# A nanobody at an arginine-bearing helix of a DUF1508 protein

An arginine on a helix of the target, a DUF1508 domain-containing protein from Xanthomonadaceae, meets the starting nanobody in two ways. Its charged tip pairs with two aspartates, while valine, leucine and tyrosine side chains lie against it.

The target sequence, possibly one domain of the protein, is: MRIEVYQDRAGEWRWTFYATNGRKIADSGEGYATEYNVVRAARRLKELAPTAPIKRRDGTVLNESARAGMGSDPF

The starting nanobody is: QVKLEESGGGLVQAGGSLRLSCAASGSTSSIVDLGWFRQAPGKEREFVADILLALDKTYYADSVKGRFTIYRDNYKNTVYLQMNSLKPEDTAVYYCNALFLFGGGDYWGQGTQVTVSS

Predicted complex (target, then binder):
């Protein structure tokens, strides 16, 4: 798996996330003015994603804790 | 649609201090990073500092660590750069930058000049 960066035809920088078999998983959506910033955006995604809870719109948390054996341990 | 307005630039003697401000307006709720880049004459624009807003995590270029501090106003979309112990090498146009992850790209201010005289 890898994140690739490239310039589009307009000269803006984009990233694309590829699976090991070469299939596209996700992309940046819009372009960035600089290579530095597209790389910086990919780094921030990597930092934020592990900390982001998965929730319903009503605020119900659906995180993996209940499924991964780390459930509702009393501590 | 984000607009960034820098202020606080000027002329200062070496060893002095300045505080830059950047106010973000428009569709600001999904901004991931606010920060600063600079460009000296004849050089490429370089990263200075930013803050990852969701985590309040700050990042600095090695050349400014210990001298510059980035922080934000919790109730405004404003980021500040406190620049202490300024050197002539810090002379540049300083640009505010806002970064999005998905579908927003990046936005740049018009820049504010900082000049450090010896």
């Amino acid at each position: 798996m890898r994140i690739e960066v490239y310039q589009d035809r307009a000269g803006e920088w984009r990233w694309t996330f590829y699976a090991t078999n070469g299939r596209k998983i996700a992309d940046s959506g819009e372009g960035y003015a600089t290579e530095y910033n597209v790389v910086r955006a990919a780094r921030r995604l990597k930092e934020l994603a592990p900390t982001a809870p998965i929730k319903r719109r009503d605020g119900t948390v659906l995180n993996e804790s209940a499924r991964a054996g780390m459930g509702s341990d009393p501590f | 649609q984000v607009k960034l307005e820098e202020s606080g630039g000027g002329l200062v003697q070496a060893g002095g201090s300045l505080r830059l401000s950047c106010a973000a307006s428009g569709s600001t709720s999904s901004i991931v990073d606010l920060g600063w880049f600079r460009q000296a004459p004849g050089k490429e624009r370089e990263f200075v500092a930013d803050i990852l807003l969701a985590l309040d995590k700050t990042y600095y270029a090695d050349s400014v660590k210990g001298r510059f501090t980035i922080y934000r106003d919790n109730y405004k979309n404003t980021v500040y750069l406190q620049m202490n112990s300024l050197k002539p090498e810090d002379t540049a146009v300083y640009y505010c930058n806002a970064l999005f992850l998905f579908g927003g790209g990046d936005y740049w201010g018009q820049g504010t000049q900082v000049t450090v005289s010896s």

All structures here are computed, as is every verdict on whether a change helps, harms or spares binding; nothing is measured. Residues are numbered sequentially along each chain, without an antibody numbering scheme.

The arginine is the target's Arg44. It and Arg40, one helical turn away, form salt bridges with the nanobody's Asp33 in CDR1 and Asp50 in CDR2. CDR2 also covers the target's Glu47 and Leu48, framework residues Phe37 and Phe47 meet its Tyr36, and CDR3 reaches across the helix to the loop bearing its Tyr32. Each trial makes one change to the reference, the best design so far.

## Asn97Gln

Predicted binding is weaker with Asn97Gln. Both amides hydrogen-bond from CDR3 to the target's Arg40, so no lost contact explains the result. Glutamine's extra methylene may make the same bond more costly to hold in place.

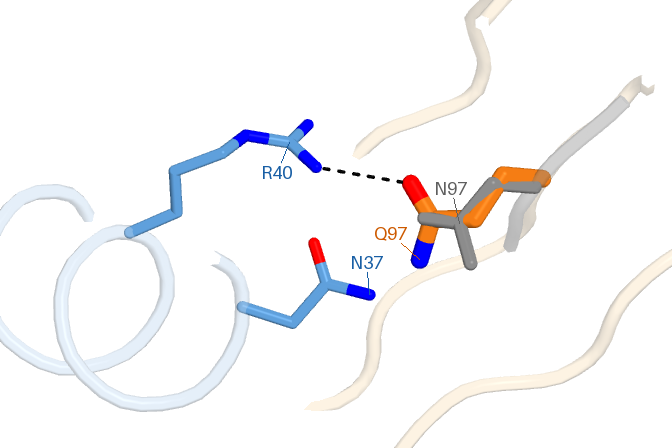
Asn97Gln beside the target's Asn37 and Arg40, with the old side chain gray, the new one orange and target residues blue. Throughout, dashed lines are the polar contacts of just the one model drawn; the description keeps to bonds found in a majority of the models.

## Phe100Tyr

Phe100Tyr is predicted to be neutral, and the reference stays. This CDR3 residue hydrogen-bonds to the target's Tyr32 through the backbone, before and after. The ring has no steady target partner, which probably leaves an added hydroxyl little to gain or disturb.

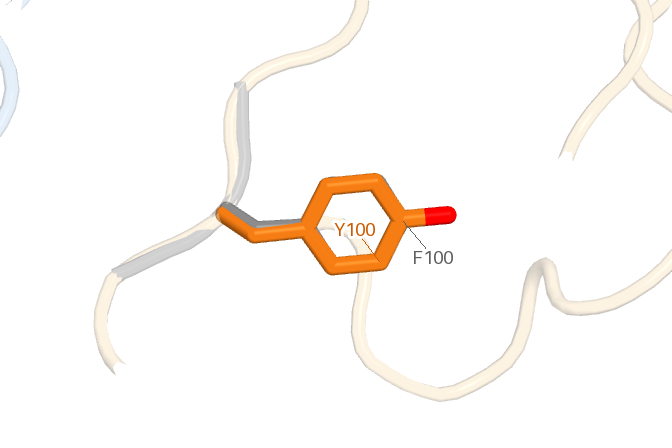
Phe100Tyr, with no target residue near enough to be drawn.

## Gly105Ser

Predicted affinity falls sharply with Gly105Ser. The CDR3 glycine only grazes the target's Glu30, Gly31 and Tyr32, and the serine variant cannot be placed reliably. Glycine may be needed for a close approach, or for a backbone conformation that other residues adopt poorly.

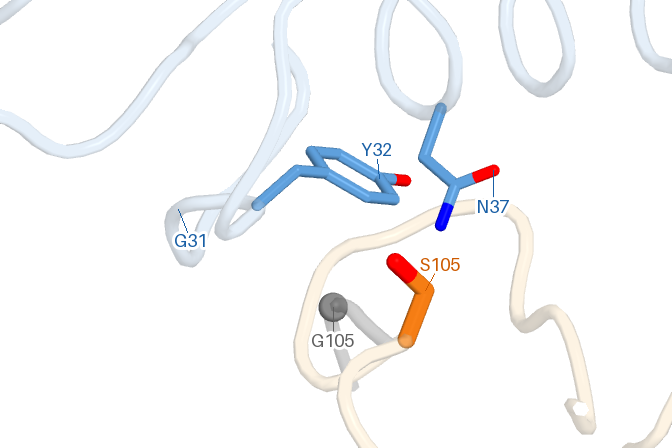
Gly105Ser with the target's Gly31, Tyr32 and Asn37.

## Phe102His

Phe102His comes out behind in the prediction. Phenylalanine in CDR3 rests against the target's Trp15 and Leu45, whereas histidine lies by Ser28 and Gly29. The nanobody's Tyr59 also loses its packing against the target's Glu47. The smaller, more polar ring appears to give up a hydrophobic patch for a less rewarding stretch of loop.

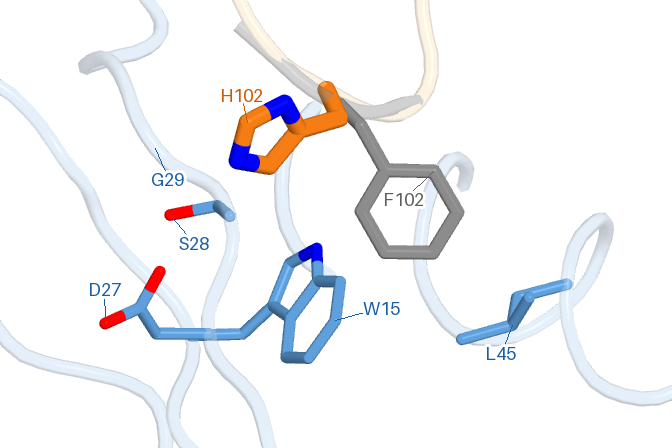
Phe102His among the target's Trp15, Asp27, Ser28, Gly29 and Leu45.

## Leu99Tyr

Leu99Tyr is predicted to be strongly deleterious. Leucine projects from CDR3 between the target's Tyr32, Asn37, Arg40 and Ala41, where loop meets helix. With tyrosine, no dependable binding geometry emerges. A long, rigid ring plausibly fails to fit a recess that suits a compact aliphatic group.

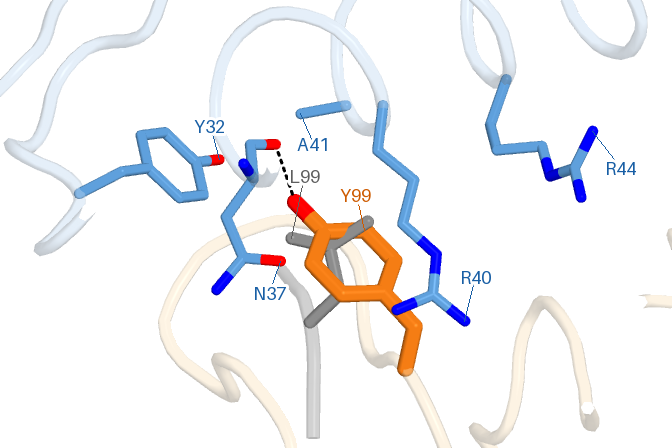
Leu99Tyr with the target's Tyr32, Asn37, Arg40, Ala41 and Arg44.

## Asp33Phe

Predicted binding is much weaker with Asp33Phe. The CDR1 aspartate bridges the target's Arg40 and Arg44 and lies against the latter; the variant's placement is uncertain. Aromatic rings can stack with arginine, but that seems a poor substitute here for a small anion serving both positive charges.

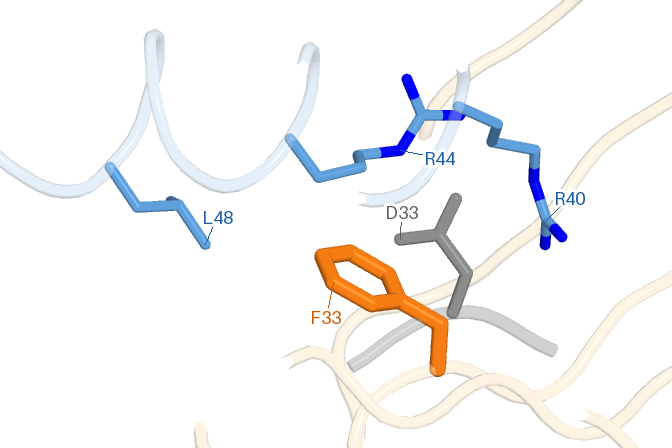
Asp33Phe near the target's Arg40, Arg44 and Leu48.

## Gly104Pro

With Gly104Pro, predicted affinity falls. Glycine brushes the target's Glu30, and proline brushes Gly31 as well. The larger differences lie elsewhere in CDR3: Leu101 gains contact with the target's Arg44, but Phe102 loses Leu45 and Asp106 no longer packs against Ala33. Proline's constrained backbone probably reshapes the loop at its neighbors' expense.

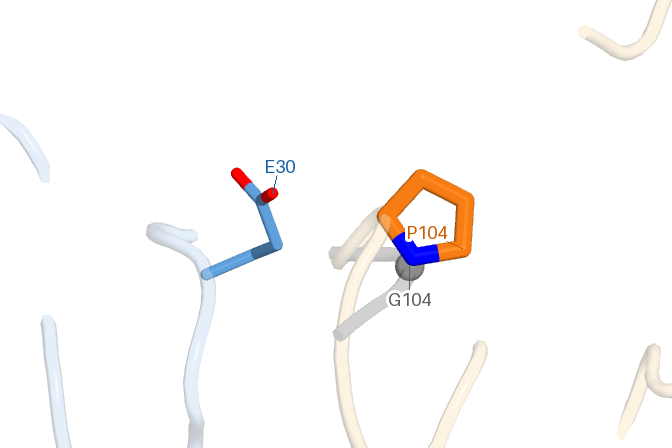
Gly104Pro next to the target's Glu30.

## Phe100Arg

Phe100Arg is predicted to be deleterious. The backbone hydrogen bond to the target's Tyr32 survives, while the nanobody's Val32 shifts from the target's Arg44 to Leu48 and its Tyr59 stops packing against Glu47. The local contacts offer no explanation. Since tyrosine is tolerated, an aromatic ring may help support CDR3, or positive charge may be unwelcome near an arginine-bearing site.

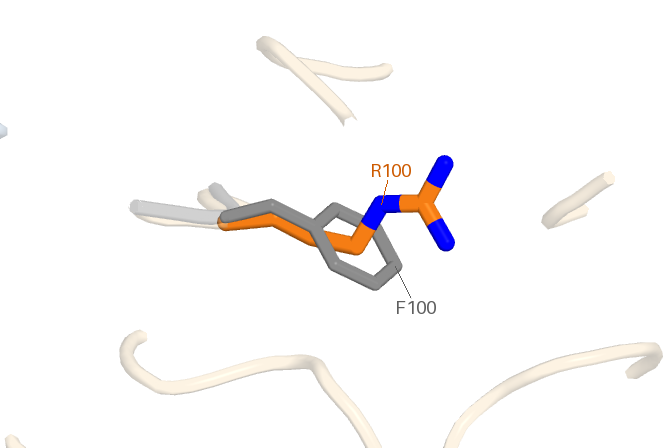
Phe100Arg, shown without target residues because none lies close enough.

## Asp106Met

Asp106Met comes out far behind in the prediction. This CDR3 aspartate lies against the target's Tyr32, Ala33 and Asn37, and hydrogen-bonds to Asn37 and the backbone of Ala33. The methionine variant yields no trustworthy complex. Its thioether is a poor acceptor, so the likely loss is a polar anchor at the start of the helix.

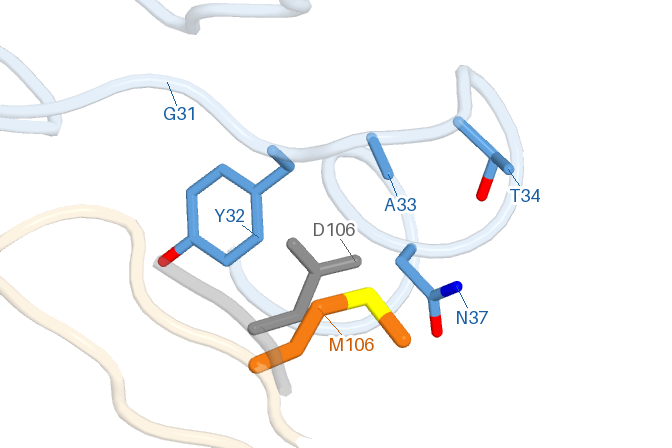
Asp106Met with the target's Gly31, Tyr32, Ala33, Thr34 and Asn37.

## Leu99Asp

Predicted affinity drops steeply with Leu99Asp, and the model finds no reliable placement. Leucine's fit among the target's Tyr32, Asn37, Arg40 and Ala41 is evidently hard to replace. Although Arg40 is close, a carboxylate here would probably shed water without enough compensation, while supplying less nonpolar surface.

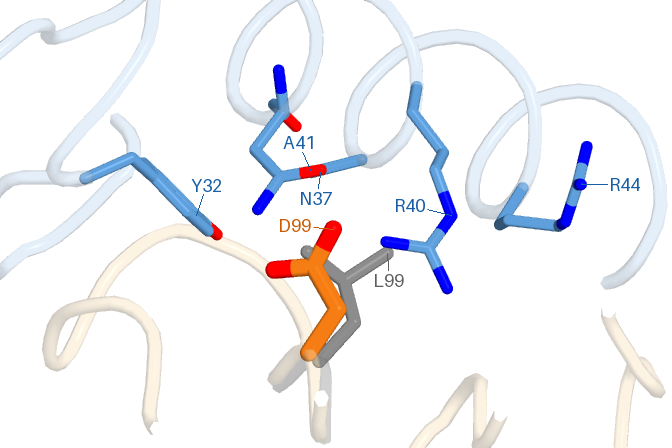
Leu99Asp, laid onto the earlier design's pose, with the target's Tyr32, Asn37, Arg40, Ala41 and Arg44.

## Leu101Ile

Predicted binding is stronger with Leu101Ile, which becomes the reference. This CDR3 position keeps its backbone hydrogen bond to the target's Tyr32 and its contact with Leu45, but exchanges Ala41 for Arg44. Size and hydrophobicity are essentially unchanged, so the gain likely comes from shape: branching nearer the backbone may fit this face of the helix better or steady the loop.

The nanobody's Tyr59 again loses its packing against the target's Glu47. That loss now accompanies both a rise and a fall in predicted affinity, making it a poor guide to either.

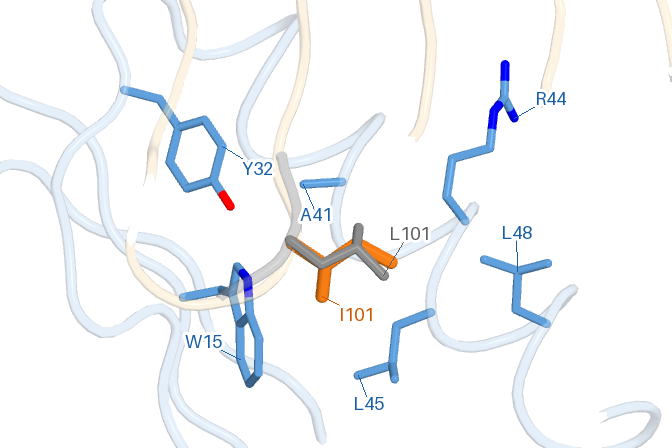
Leu101Ile among the target's Trp15, Tyr32, Ala41, Arg44, Leu45 and Leu48.

## Asp33Glu

Asp33Glu comes out behind the new reference in the prediction. Glutamate keeps both salt bridges to the target's Arg40 and Arg44, and the nanobody's Asn97 gains a hydrogen bond to the target's Asn37. However, the nanobody's Asp50 loses its bridge to Arg44. The longer acid seems to upset a shared network, so length matters even when charge is preserved.

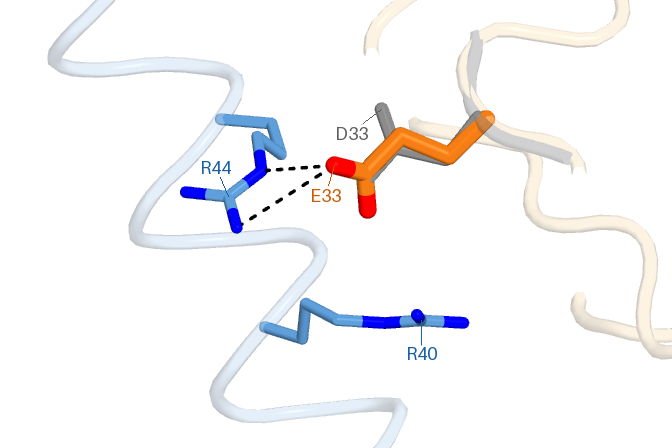
Asp33Glu facing the target's Arg40 and Arg44.

## Gly105Arg

Gly105Arg is predicted to be highly deleterious. In place of glycine's light contact with the target's Glu30, Gly31 and Tyr32, arginine forms a salt bridge to Glu12, outside the original site. The new ion pair does not compensate. Together with the serine result, this suggests that the position has little tolerance for a side chain.

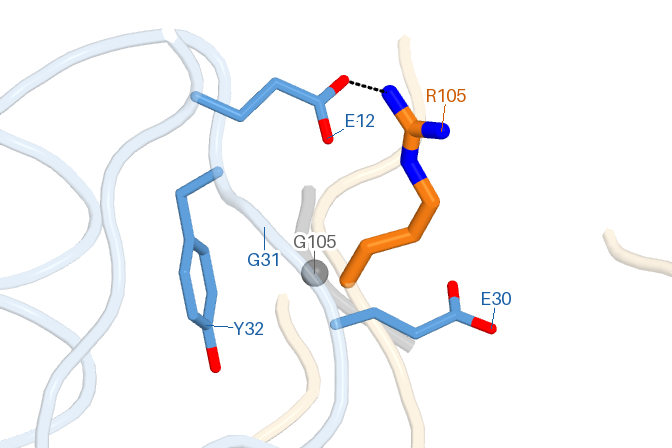
Gly105Arg with the target's Glu12, Glu30, Gly31 and Tyr32.

## Ile101Tyr

Predicted binding weakens greatly with Ile101Tyr. Isoleucine sits against the target's Arg44 and Leu45 while its backbone bonds to Tyr32; the tyrosine variant has no well-defined pose. A space that distinguishes leucine from isoleucine is probably too closely fitted for a phenol ring.

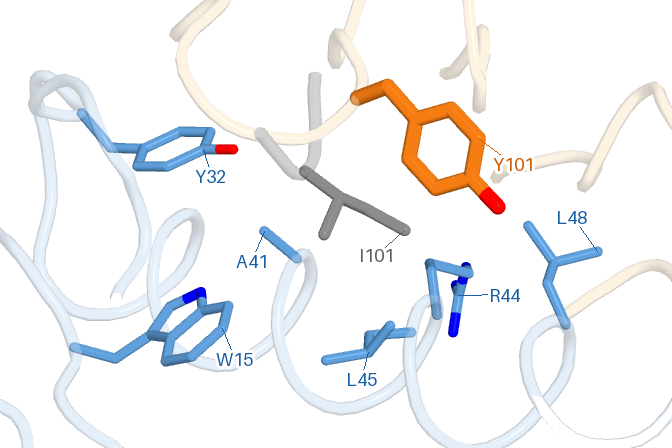
Ile101Tyr among the target's Trp15, Tyr32, Ala41, Arg44, Leu45 and Leu48.

## Tyr59Asn

Tyr59Asn leaves predicted affinity about the same, and tyrosine is retained. In CDR2 it lies against the target's Arg44 and hydrogen-bonds to Glu47. Asparagine makes no lasting target contact, and the nanobody's Leu52 also loses touch with Glu47. These interactions apparently contribute little, perhaps because the nanobody's Lys57 still pairs with that glutamate.

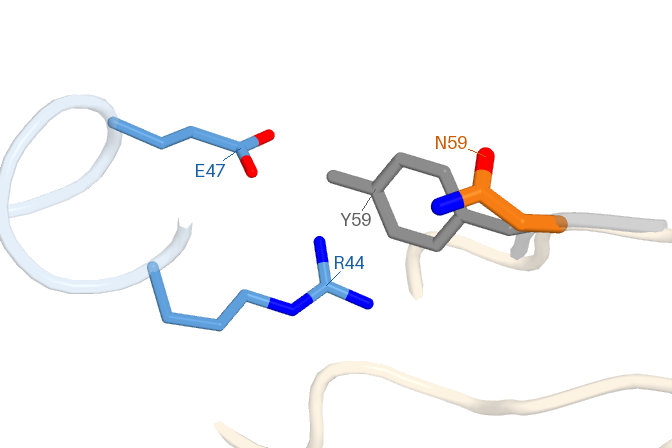
Tyr59Asn beside the target's Arg44 and Glu47.

## Asn97Asp

Predicted affinity rises with Asn97Asp, and it joins Leu101Ile in the reference. Asparagine's hydrogen bond to the target's Arg40 becomes a salt bridge, and aspartate adds a hydrogen bond to the target's Asn37. Packing against Arg40 passes from the nanobody's Phe37 to its Asp50. Unlike glutamine, aspartate keeps the original reach, and it probably gains by bringing a full negative charge to the arginine.

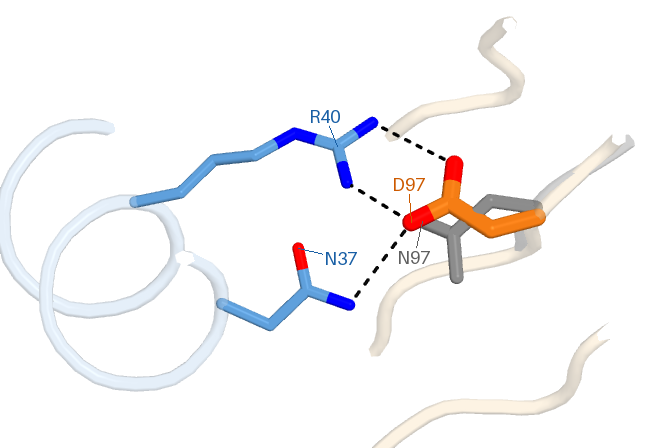
Asn97Asp with the target's Asn37 and Arg40.

## Leu99Arg

Leu99Arg falls far behind in the prediction. Leucine nestles among the target's Tyr32, Asn37, Arg40 and Ala41, whereas the arginine variant cannot be positioned with confidence. It would bring both length and positive charge next to Arg40. With tyrosine and aspartate also faring badly, the simplest inference is that the recess prefers a nonpolar side chain of leucine's size.

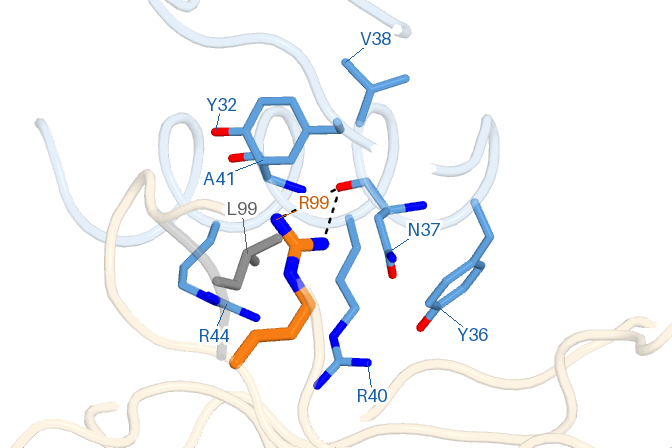
Leu99Arg with the target's Tyr32, Tyr36, Asn37, Val38, Arg40, Ala41 and Arg44.

## Asp33Tyr

Predicted binding is far weaker with Asp33Tyr. A neutral phenol cannot reproduce aspartate's salt bridges to the target's Arg40 and Arg44, and the variant's geometry remains unresolved. Both aromatic replacements cost more than glutamate, suggesting that charge is the first requirement here and short reach the second.

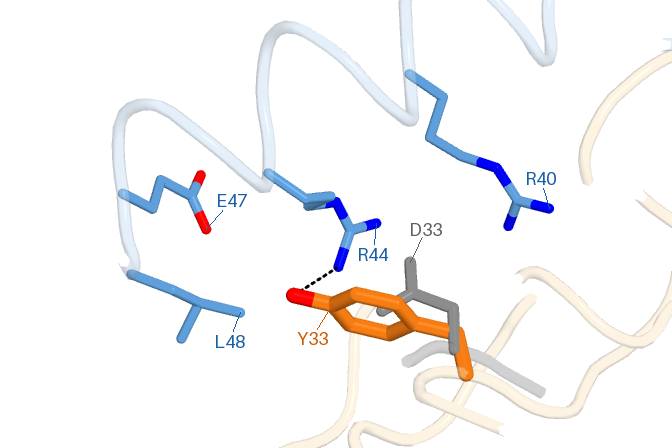
Asp33Tyr near the target's Arg40, Arg44, Glu47 and Leu48.

## The resulting design

The best design carries Asn97Asp/Leu101Ile. Its predicted binding is much stronger than that of the starting nanobody, and its interface is modelled with moderate confidence.

Its sequence is: QVKLEESGGGLVQAGGSLRLSCAASGSTSSIVDLGWFRQAPGKEREFVADILLALDKTYYADSVKGRFTIYRDNYKNTVYLQMNSLKPEDTAVYYCDALFIFGGGDYWGQGTQVTVSS

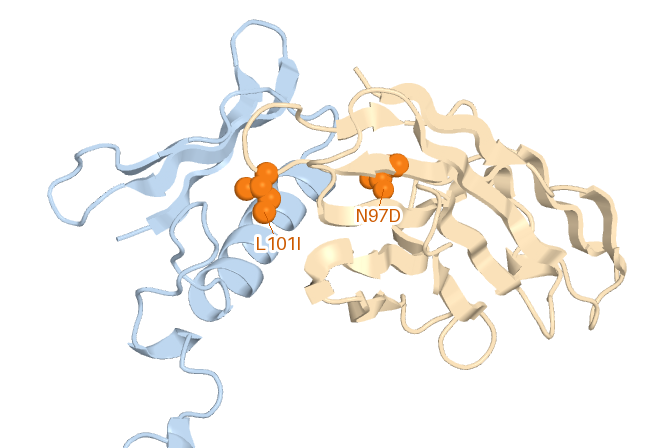
The whole final complex, with the target pale blue, the nanobody pale orange and the side chains changed from the start as orange spheres.

## What the target wants from a binder

The predictions favor short acids around the target's Arg40 and Arg44. The nanobody's Asp33 and Asp50 engage both, although Asp50 itself is untested, and Asp97 links Arg40 with Asn37. A further aspartate at binder position 106 holds the target's Ala33 backbone and Asn37.

Beside this polar network, they favor closely fitted hydrophobic residues in CDR3: Leu99 between the target's Tyr32 and helix, Ile101 against Arg44 and Leu45, and Phe102 against Trp15 and Leu45. Glycine is preferred at binder positions 104 and especially 105. Position 100 accepts phenylalanine or tyrosine, and position 59 can lose its ring at little predicted cost.

The changes to avoid, on these predictions, are longer side chains at 33 or 97, aromatic rings at 33, 99 or 101, charge at 99, arginine at 100, a more polar ring at 102 and loss of the carboxylate at 106.